# Fitting an antibody to a bacterial deaminase-reductase domain protein

How can an antibody grip a surface that mixes acidic, basic and greasy side chains? Charges need partners, nonpolar patches need a close fit, and buried backbone needs hydrogen bonds. The surface here belongs to a bifunctional deaminase-reductase C-terminal domain-containing protein from Burkholderiaceae.

Target sequence: MHFQPDLNPNLNAITSCDENAIKVNNIPFASSIWVTPEGAVQTLTAHSIADLTGELFEAVSKATPEVVLIGTGVRQHFLHPVLLAPLTQARIGVECMSSDAACRTYNVLMSEGRRVLALILLPN

Starting antibody Fv: VH: EVQLVESGGGLVQPGGSLRLSCAASGFTISDFLIHWVRQSPGKGLEWVARIDPSDGDTRYADSVKGRFTISADTSKNTAYLQMNSLRAEDTAIYYCSRSDVFALHALDYWGQGTLVTVSS VL: DIQMTQSPILLSASVGDRVTITCRASQDIGNALAWYQQRTNGSPRLLIYSASNLQSGVPSRFSGSRSGTDFTLTISSLQPEDIADYYCQQTALTPWTFGAGTKVEIK

A model of the two together, with the target as the first chain:
């Protein structure tokens, strides 16, 4: 899936997402990613939502985003609420959706100047 | 080559103190979480504490809260465990290990351990 | 706290046997389960991370699997060097917790 993001070269825009890679500013990442509008893209070894752990969500909370998007793969999956406790205790909004939907939503929020953090699993 | 080397163990009386060191080489400790895990015949393996050296964030097992302090000195690439108010049940081999928040979520390298004996 | 119930405590088998060790988590931990080997007088060594992923340098006769909250370590053909204690550990939530261990020995 290709996306048509905002043309601001100083921000991280997701330009495509498929089972092989997620591209940020046309740079391919052959893994799940952590992406914010500014800063370096972080790679994750998680392949599915079952690989996500509380320490990762504690690290997310420490980044103090306004909103967190979780792209759970090809389709939306349940995420155990206890893992999200670091975010809910910090009153950070969390939305789970398919990885394609997360990519589109991230680009919209990023272009609006929102402090969004997306954890996006490869859709495979 | 990734290595973790513990030191500072020994014999101490109940109520006493010890400071353990974990010298890391082959990686930068601020890129990882650093853990202490102990092993005793009665309790097996028990996670004790961890630190994120990049920001000083810590977590402790309930059994050691208020008595033990984990810390890190990134300039020396070394983590520490200050153990105060020691009890007989703290007798164990203490291991230092690491984990990566973004990758393994497991303890991929362990030191050789240092023995702490608490007895009167 | 998440309890990890490991069985058996002691496992005696012959060289070449298929060996299985089981851990059950007291709640859903997803795939956040690691397996360690500890030989006599040695430190724990990571074998399996995220329930089923083989750590680099670990022989392919080791494998891990998950069914719900039940996790299994399998040694497909037991070798003499596999005599050790084996531990599972959950890494989903702190405090991280270990199983009580399984001693594997040759008959």
């Amino acid at each position: 899936m290709h996306f048509q993001p905002d043309l601001n070269p100083n921000l991280n825009a997701i330009t495509s997402c498929d089972e092989n890679a997620i591209k940020v500013n046309n740079i391919p990442f052959a893994s799940s990613i952590w992406v914010t509008p500014e800063g370096a893209v972080q790679t994750l070894t998680a392949h599915s939502i079952a690989d996500l752990t509380g320490e990762l969500f504690e690290a997310v909370s420490k980044a103090t985003p306004e909103v967190v998007l979780i792209g759970t793969g090809v389709r939306q999956h349940f995420l155990h609420p206890v893992l999200l406790a670091p975010l809910t205790q910090a009153r950070i909004g969390v939305e789970c959706m398919s990885s394609d939907a997360a990519c589109r939503t991230y680009n919209v929020l990023m272009s609006e100047g929102r402090r969004v953090l997306a954890l996006i699993l490869l859709p495979n | 080559e990734v290595q973790l080397v513990e030191s500072g163990g020994g014999l101490v009386q109940p109520g006493g103190s010890l400071r353990l060191s974990c010298a890391a080489s082959g990686f930068t400790i601020s890129d990882f979480l650093i853990h202490w895990v102990r092993q005793s015949p009665g309790k097996g393996l028990e996670w004790v504490a961890r630190i994120d050296p990049s920001d000083g964030d810590t977590r402790y097992a309930d059994s050691v809260k208020g008595r033990f302090t984990i810390s890190a000195d990134t300039s020396k690439n070394t983590a520490y465990l200050q153990m105060n108010s020691l009890r007989a049940e703290d007798t164990a081999i203490y291991y230092c290990s690491r984990s990566d928040v973004f990758a393994l979520h497991a303890l991929d390298y362990w030191g050789q351990g240092t023995l702490v004996t608490v007895s009167s | 706290d998440i309890q990890m119930t490991q069985s058996p405590i002691l496992l005696s088998a012959s060289v070449g046997d298929r060996v299985t060790i089981t851990c059950r988590a007291s709640q859903d931990i997803g795939n956040a389960l690691a397996w360690y080997q500890q030989r006599t007088n040695g430190s724990p060594r990571l074998l399996i991370y995220s329930a089923s992923n083989l750590q680099s340098g670990v022989p392919s006769r080791f494998s891990g699997s998950r069914s719900g909250t039940d996790f299994t370590l399998t040694i497909s053909s037991l070798q003499p060097e596999d005599i050790a204690d084996y531990y599972c550990q959950q890494t989903a939530l702190t405090p991280w917790t270990f199983g009580a261990g399984t001693k594997v020995e040759i008959k």

Every structure and outcome here is a prediction from modeled complexes, not a measurement. HC and LC mark the antibody's heavy and light chains, each numbered sequentially. Each candidate is compared with the parent, the best design so far.

## HC L33F

Q: HC L33, in CDR-H1, packs against E55 on a target helix. What happens with phenylalanine there?

A: The candidate ranks lower. The ring still touches target E55, and LC W96 joins it, but the extra bulk may fit poorly beside the glutamate.

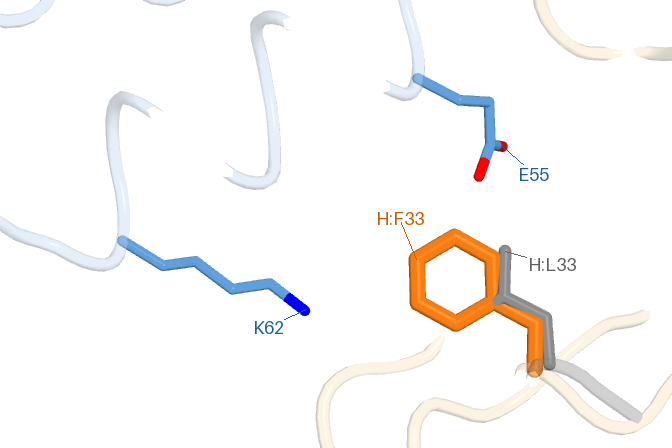
HC L33F near target E55 and K62, with the old side chain gray, the new one orange and target residues blue. These views use one predicted model apiece and draw its polar contacts as dashes; the text counts only contacts that most of the models share.

## HC L33K

Q: What if that leucine, resting on target E55, becomes lysine?

A: This also ranks lower. Lysine forms a salt bridge with target E55 but approaches the like charge of target K62. Compact leucine may simply fit better than either a ring or a long cation.

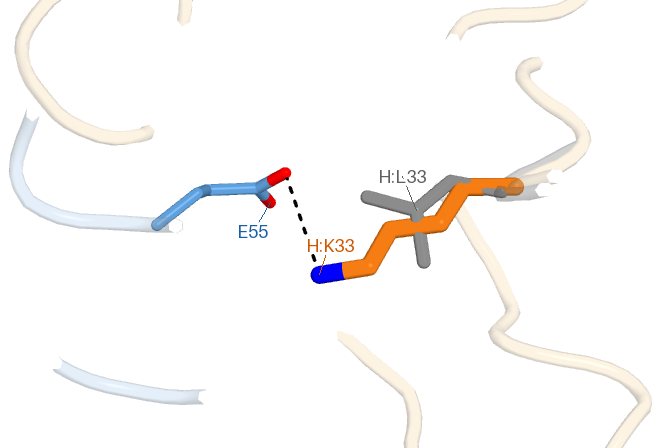
HC L33K beside target E55.

## LC N31I

Q: LC N31, in CDR-L1, packs on target A50 and D51, hydrogen-bonding to D51 and, backbone to backbone, to A50. How does isoleucine fare?

A: It ranks far lower, and the model finds no reliable binding arrangement. Isoleucine's side chain cannot hydrogen-bond to aspartate, a likely cause.

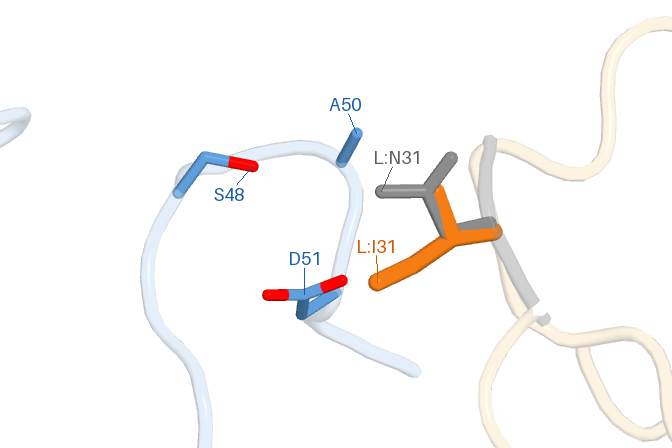
LC N31I laid onto the parent's pose, with target S48, A50 and D51.

## HC V101L

Q: HC V101, in CDR-H3, sits against target E55 and L56. What does leucine's extra carbon do?

A: The candidate falls far below the parent. Leucine touches target A59 instead, while HC F102 loses its packing on target L56 and its backbone bond to target T45. The longer side chain seems to push the loop out of place.

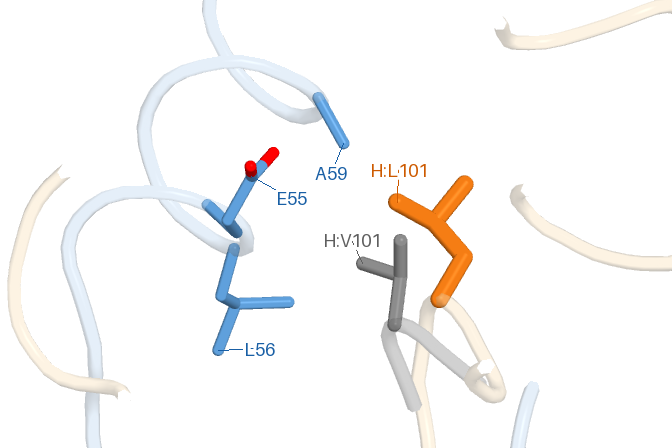
HC V101L with target E55, L56 and A59.

## LC I29E

Q: LC I29, in CDR-L1, only grazes target A50. Does glutamate make a difference?

A: The ranking barely moves, and the parent stays. Glutamate makes no lasting contact with the target, so this side chain probably contributes little to the interface.

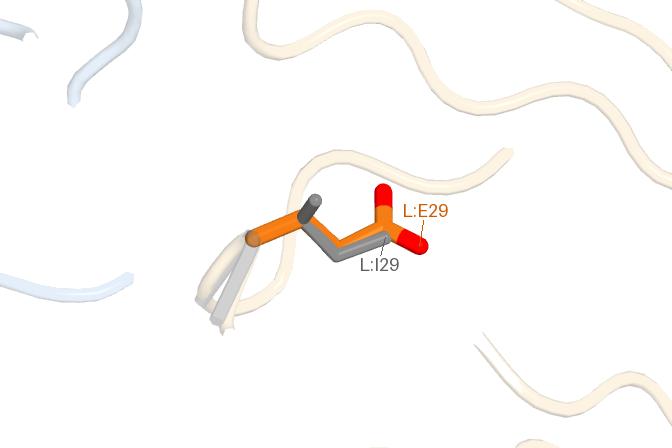
LC I29E, with no target residue close enough to draw.

## LC G30K

Q: Next door, LC G30 also just brushes target A50. What about lysine here?

A: It ranks far lower, with no trustworthy pose. So faint a contact does not explain this; perhaps the loop needs glycine's backbone freedom or lacks room for a side chain.

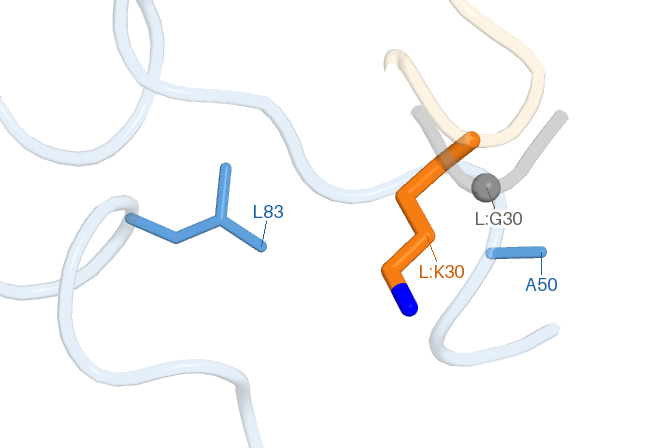
LC G30K with target A50 and L83.

## HC R50N

Q: HC R50, in CDR-H2, forms salt bridges with target E55 and E58. What follows from swapping in asparagine?

A: The design ranks far lower, and its placement on the target becomes uncertain. Short, neutral asparagine presumably leaves those glutamates short of a countercharge.

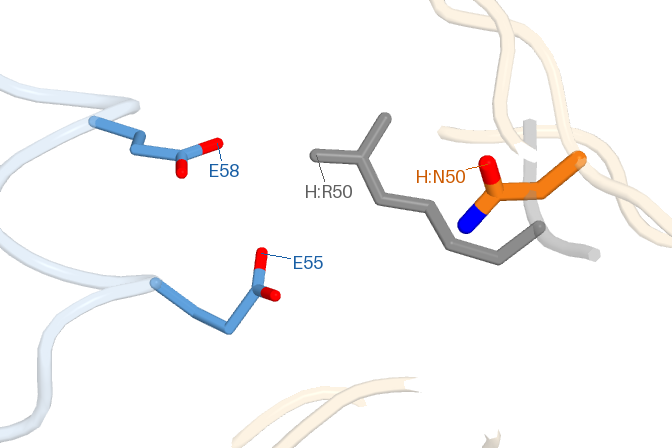
HC R50N with target E55 and E58.

## LC A32P

Q: LC A32, in CDR-L1, lightly touches target A50 and T53. How does proline do?

A: It ranks higher and becomes the parent. Proline packs against target T53, and its ring may also steady the loop carrying LC N31.

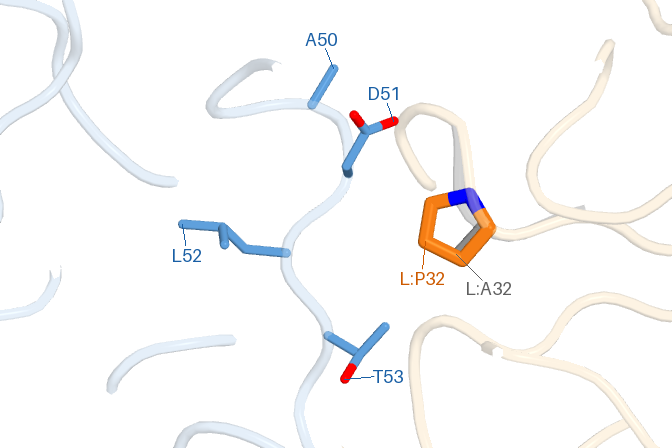
LC A32P with target A50, D51, L52 and T53.

## HC H105S

Q: HC H105, in CDR-H3, packs on target T53 too. What if it shrinks to serine?

A: This candidate ranks higher and is carried forward. Serine scarcely reaches target T53; elsewhere, LC L93 gains target L83 and HC V101 loses target E55. The contacts offer no clear explanation, though a smaller residue may relieve crowding.

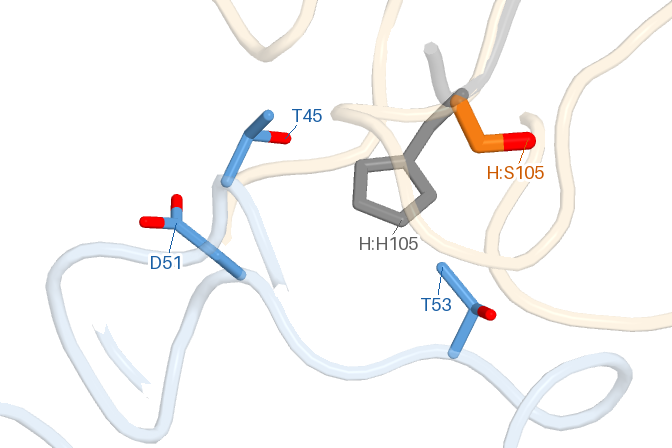
HC H105S with target T45, D51 and T53.

## HC L33F on the current parent

Q: With LC P32 and HC S105 in place, HC L33 still lies against target E55. How does phenylalanine compare now?

A: Again it ranks lower. The ring packs on target E55, and HC V101 and LC W96 gain contact there too. More contact need not mean a better fit, and leucine's size still seems preferable.

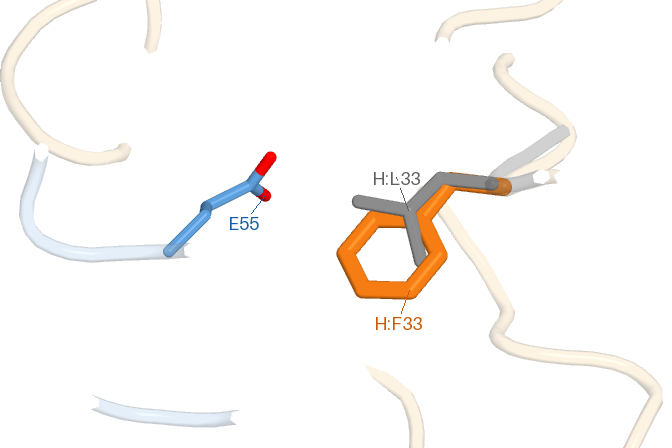
HC L33F beside target E55.

## HC F102H

Q: HC F102, in CDR-H3, packs on target W34, Q42, L44 and L56, and its backbone bonds to that of target T45. What does histidine do here?

A: The change ranks lower. Histidine keeps most of these contacts and hydrogen-bonds to target Q42, but loses L56, even as HC V101 gains target E55 and A59. A smaller, polar ring probably suits this largely greasy patch less well.

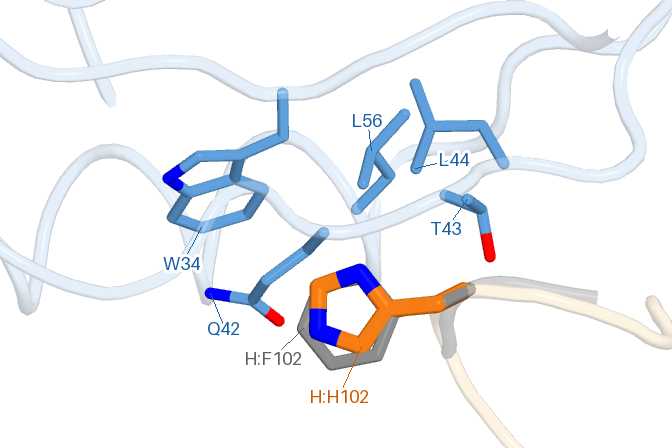
HC F102H with target W34, Q42, T43, L44 and L56.

## LC Q27R

Q: LC Q27, in CDR-L1, has no persistent target contact. What comes of arginine?

A: The candidate ranks about level with the parent and is not kept. Arginine hydrogen-bonds to target H80, but a bond at the rim, competing with water, may be worth little.

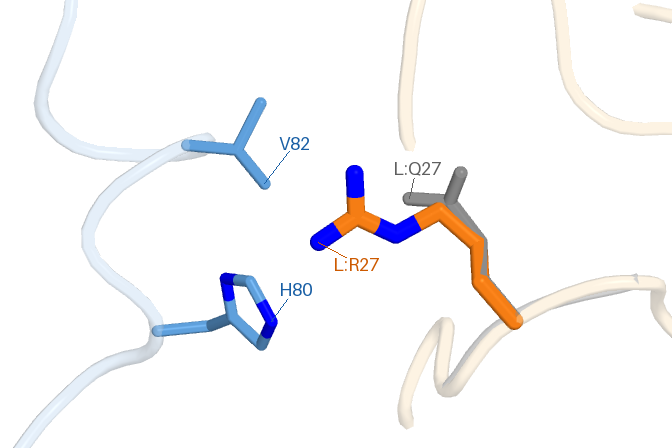
LC Q27R with target H80 and V82.

## HC F102S

Q: Back at HC F102, whose ring lies against target W34, Q42, L44 and L56, what is the effect of serine?

A: Serine ranks far lower. It only skims target T43 and L44, and the backbone bond to T45 is gone. Phenylalanine, histidine and serine fall in that order, suggesting that this patch wants nonpolar bulk.

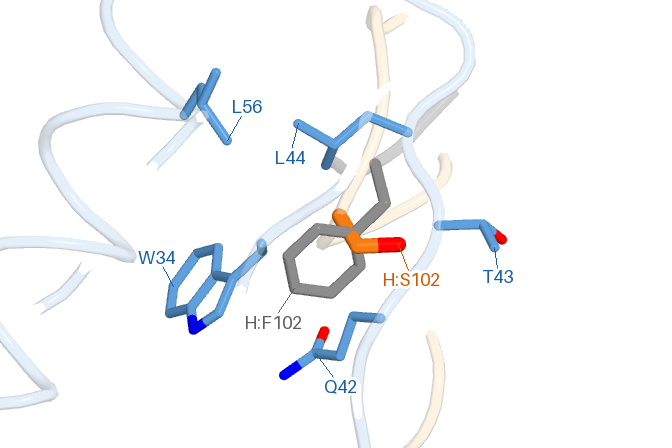
HC F102S with target W34, Q42, T43, L44 and L56.

## LC A92Y

Q: LC A92, in CDR-L3, makes a backbone-to-backbone hydrogen bond with target G54. What happens when it grows to tyrosine?

A: The design ranks higher, giving a new parent. Tyrosine preserves that bond and packs on target L83, while LC L93 gives up L83 and HC L104 loses target A46. Covering the leucine with a broad ring plausibly outweighs those losses.

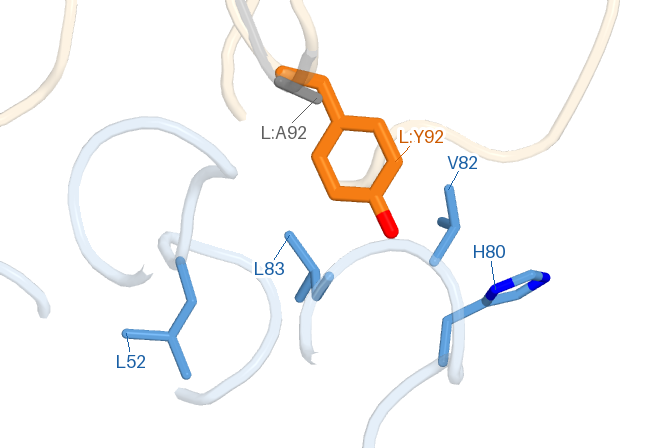
LC A92Y with target L52, H80, V82 and L83.

## HC D57N

Q: HC D57, in CDR-H2, packs and forms a salt bridge with target K62, yet lies near the like-charged target E58. How does neutral asparagine fare?

A: It ties with the parent, more or less, and is set aside. The packing on target K62 remains, while attraction and repulsion both disappear, perhaps cancelling out.

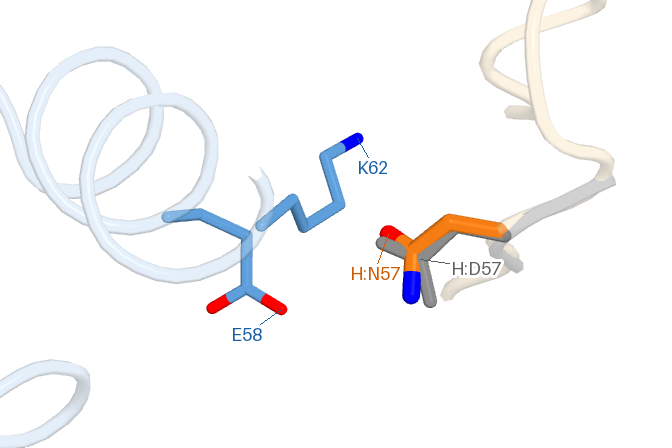
HC D57N with target E58 and K62.

## The resulting design

The best design carries LC A32P, HC H105S and LC A92Y. It ranks far higher than the start, and its interface is predicted with confidence.

Final antibody Fv: VH: EVQLVESGGGLVQPGGSLRLSCAASGFTISDFLIHWVRQSPGKGLEWVARIDPSDGDTRYADSVKGRFTISADTSKNTAYLQMNSLRAEDTAIYYCSRSDVFALSALDYWGQGTLVTVSS VL: DIQMTQSPILLSASVGDRVTITCRASQDIGNPLAWYQQRTNGSPRLLIYSASNLQSGVPSRFSGSRSGTDFTLTISSLQPEDIADYYCQQTYLTPWTFGAGTKVEIK

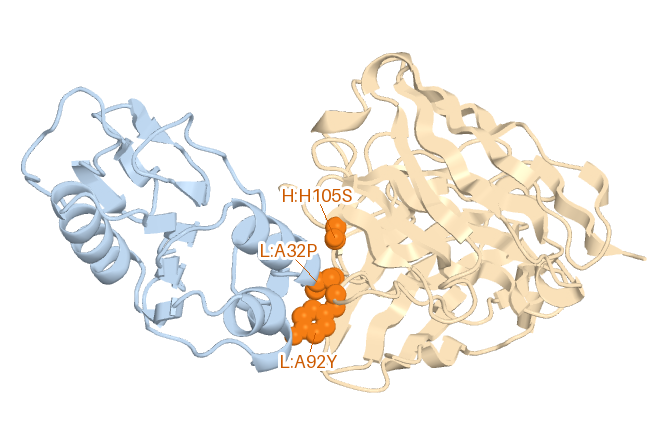
The final complex, with the target pale blue, the antibody pale orange and changed side chains as orange spheres.

## What this target wants

The predictions favor a large nonpolar ring at HC 102, against target W34, L44 and L56, with compact valine beside it at HC 101. On the charged helix, they favor arginine at HC 50 for target E55, with leucine at HC 33 alongside. HC R59 pairs with target E58, and HC D52 and D55 with target K62, though these go untested; the charge at HC 57 appears dispensable.

Around target A50 to T53, the favored arrangement is glycine at LC 30, hydrogen-bonding asparagine at LC 31, proline at LC 32 and small serine at HC 105. Tyrosine at LC 92 covers target L83 while keeping the backbone bond to target G54.

The models argue against enlarging HC 33, HC 101 or LC 30, making HC 102 smaller and polar, and removing the charge at HC 50 or the polar side chain at LC 31. Adding a salt bridge or a peripheral hydrogen bond does not by itself ensure stronger predicted binding.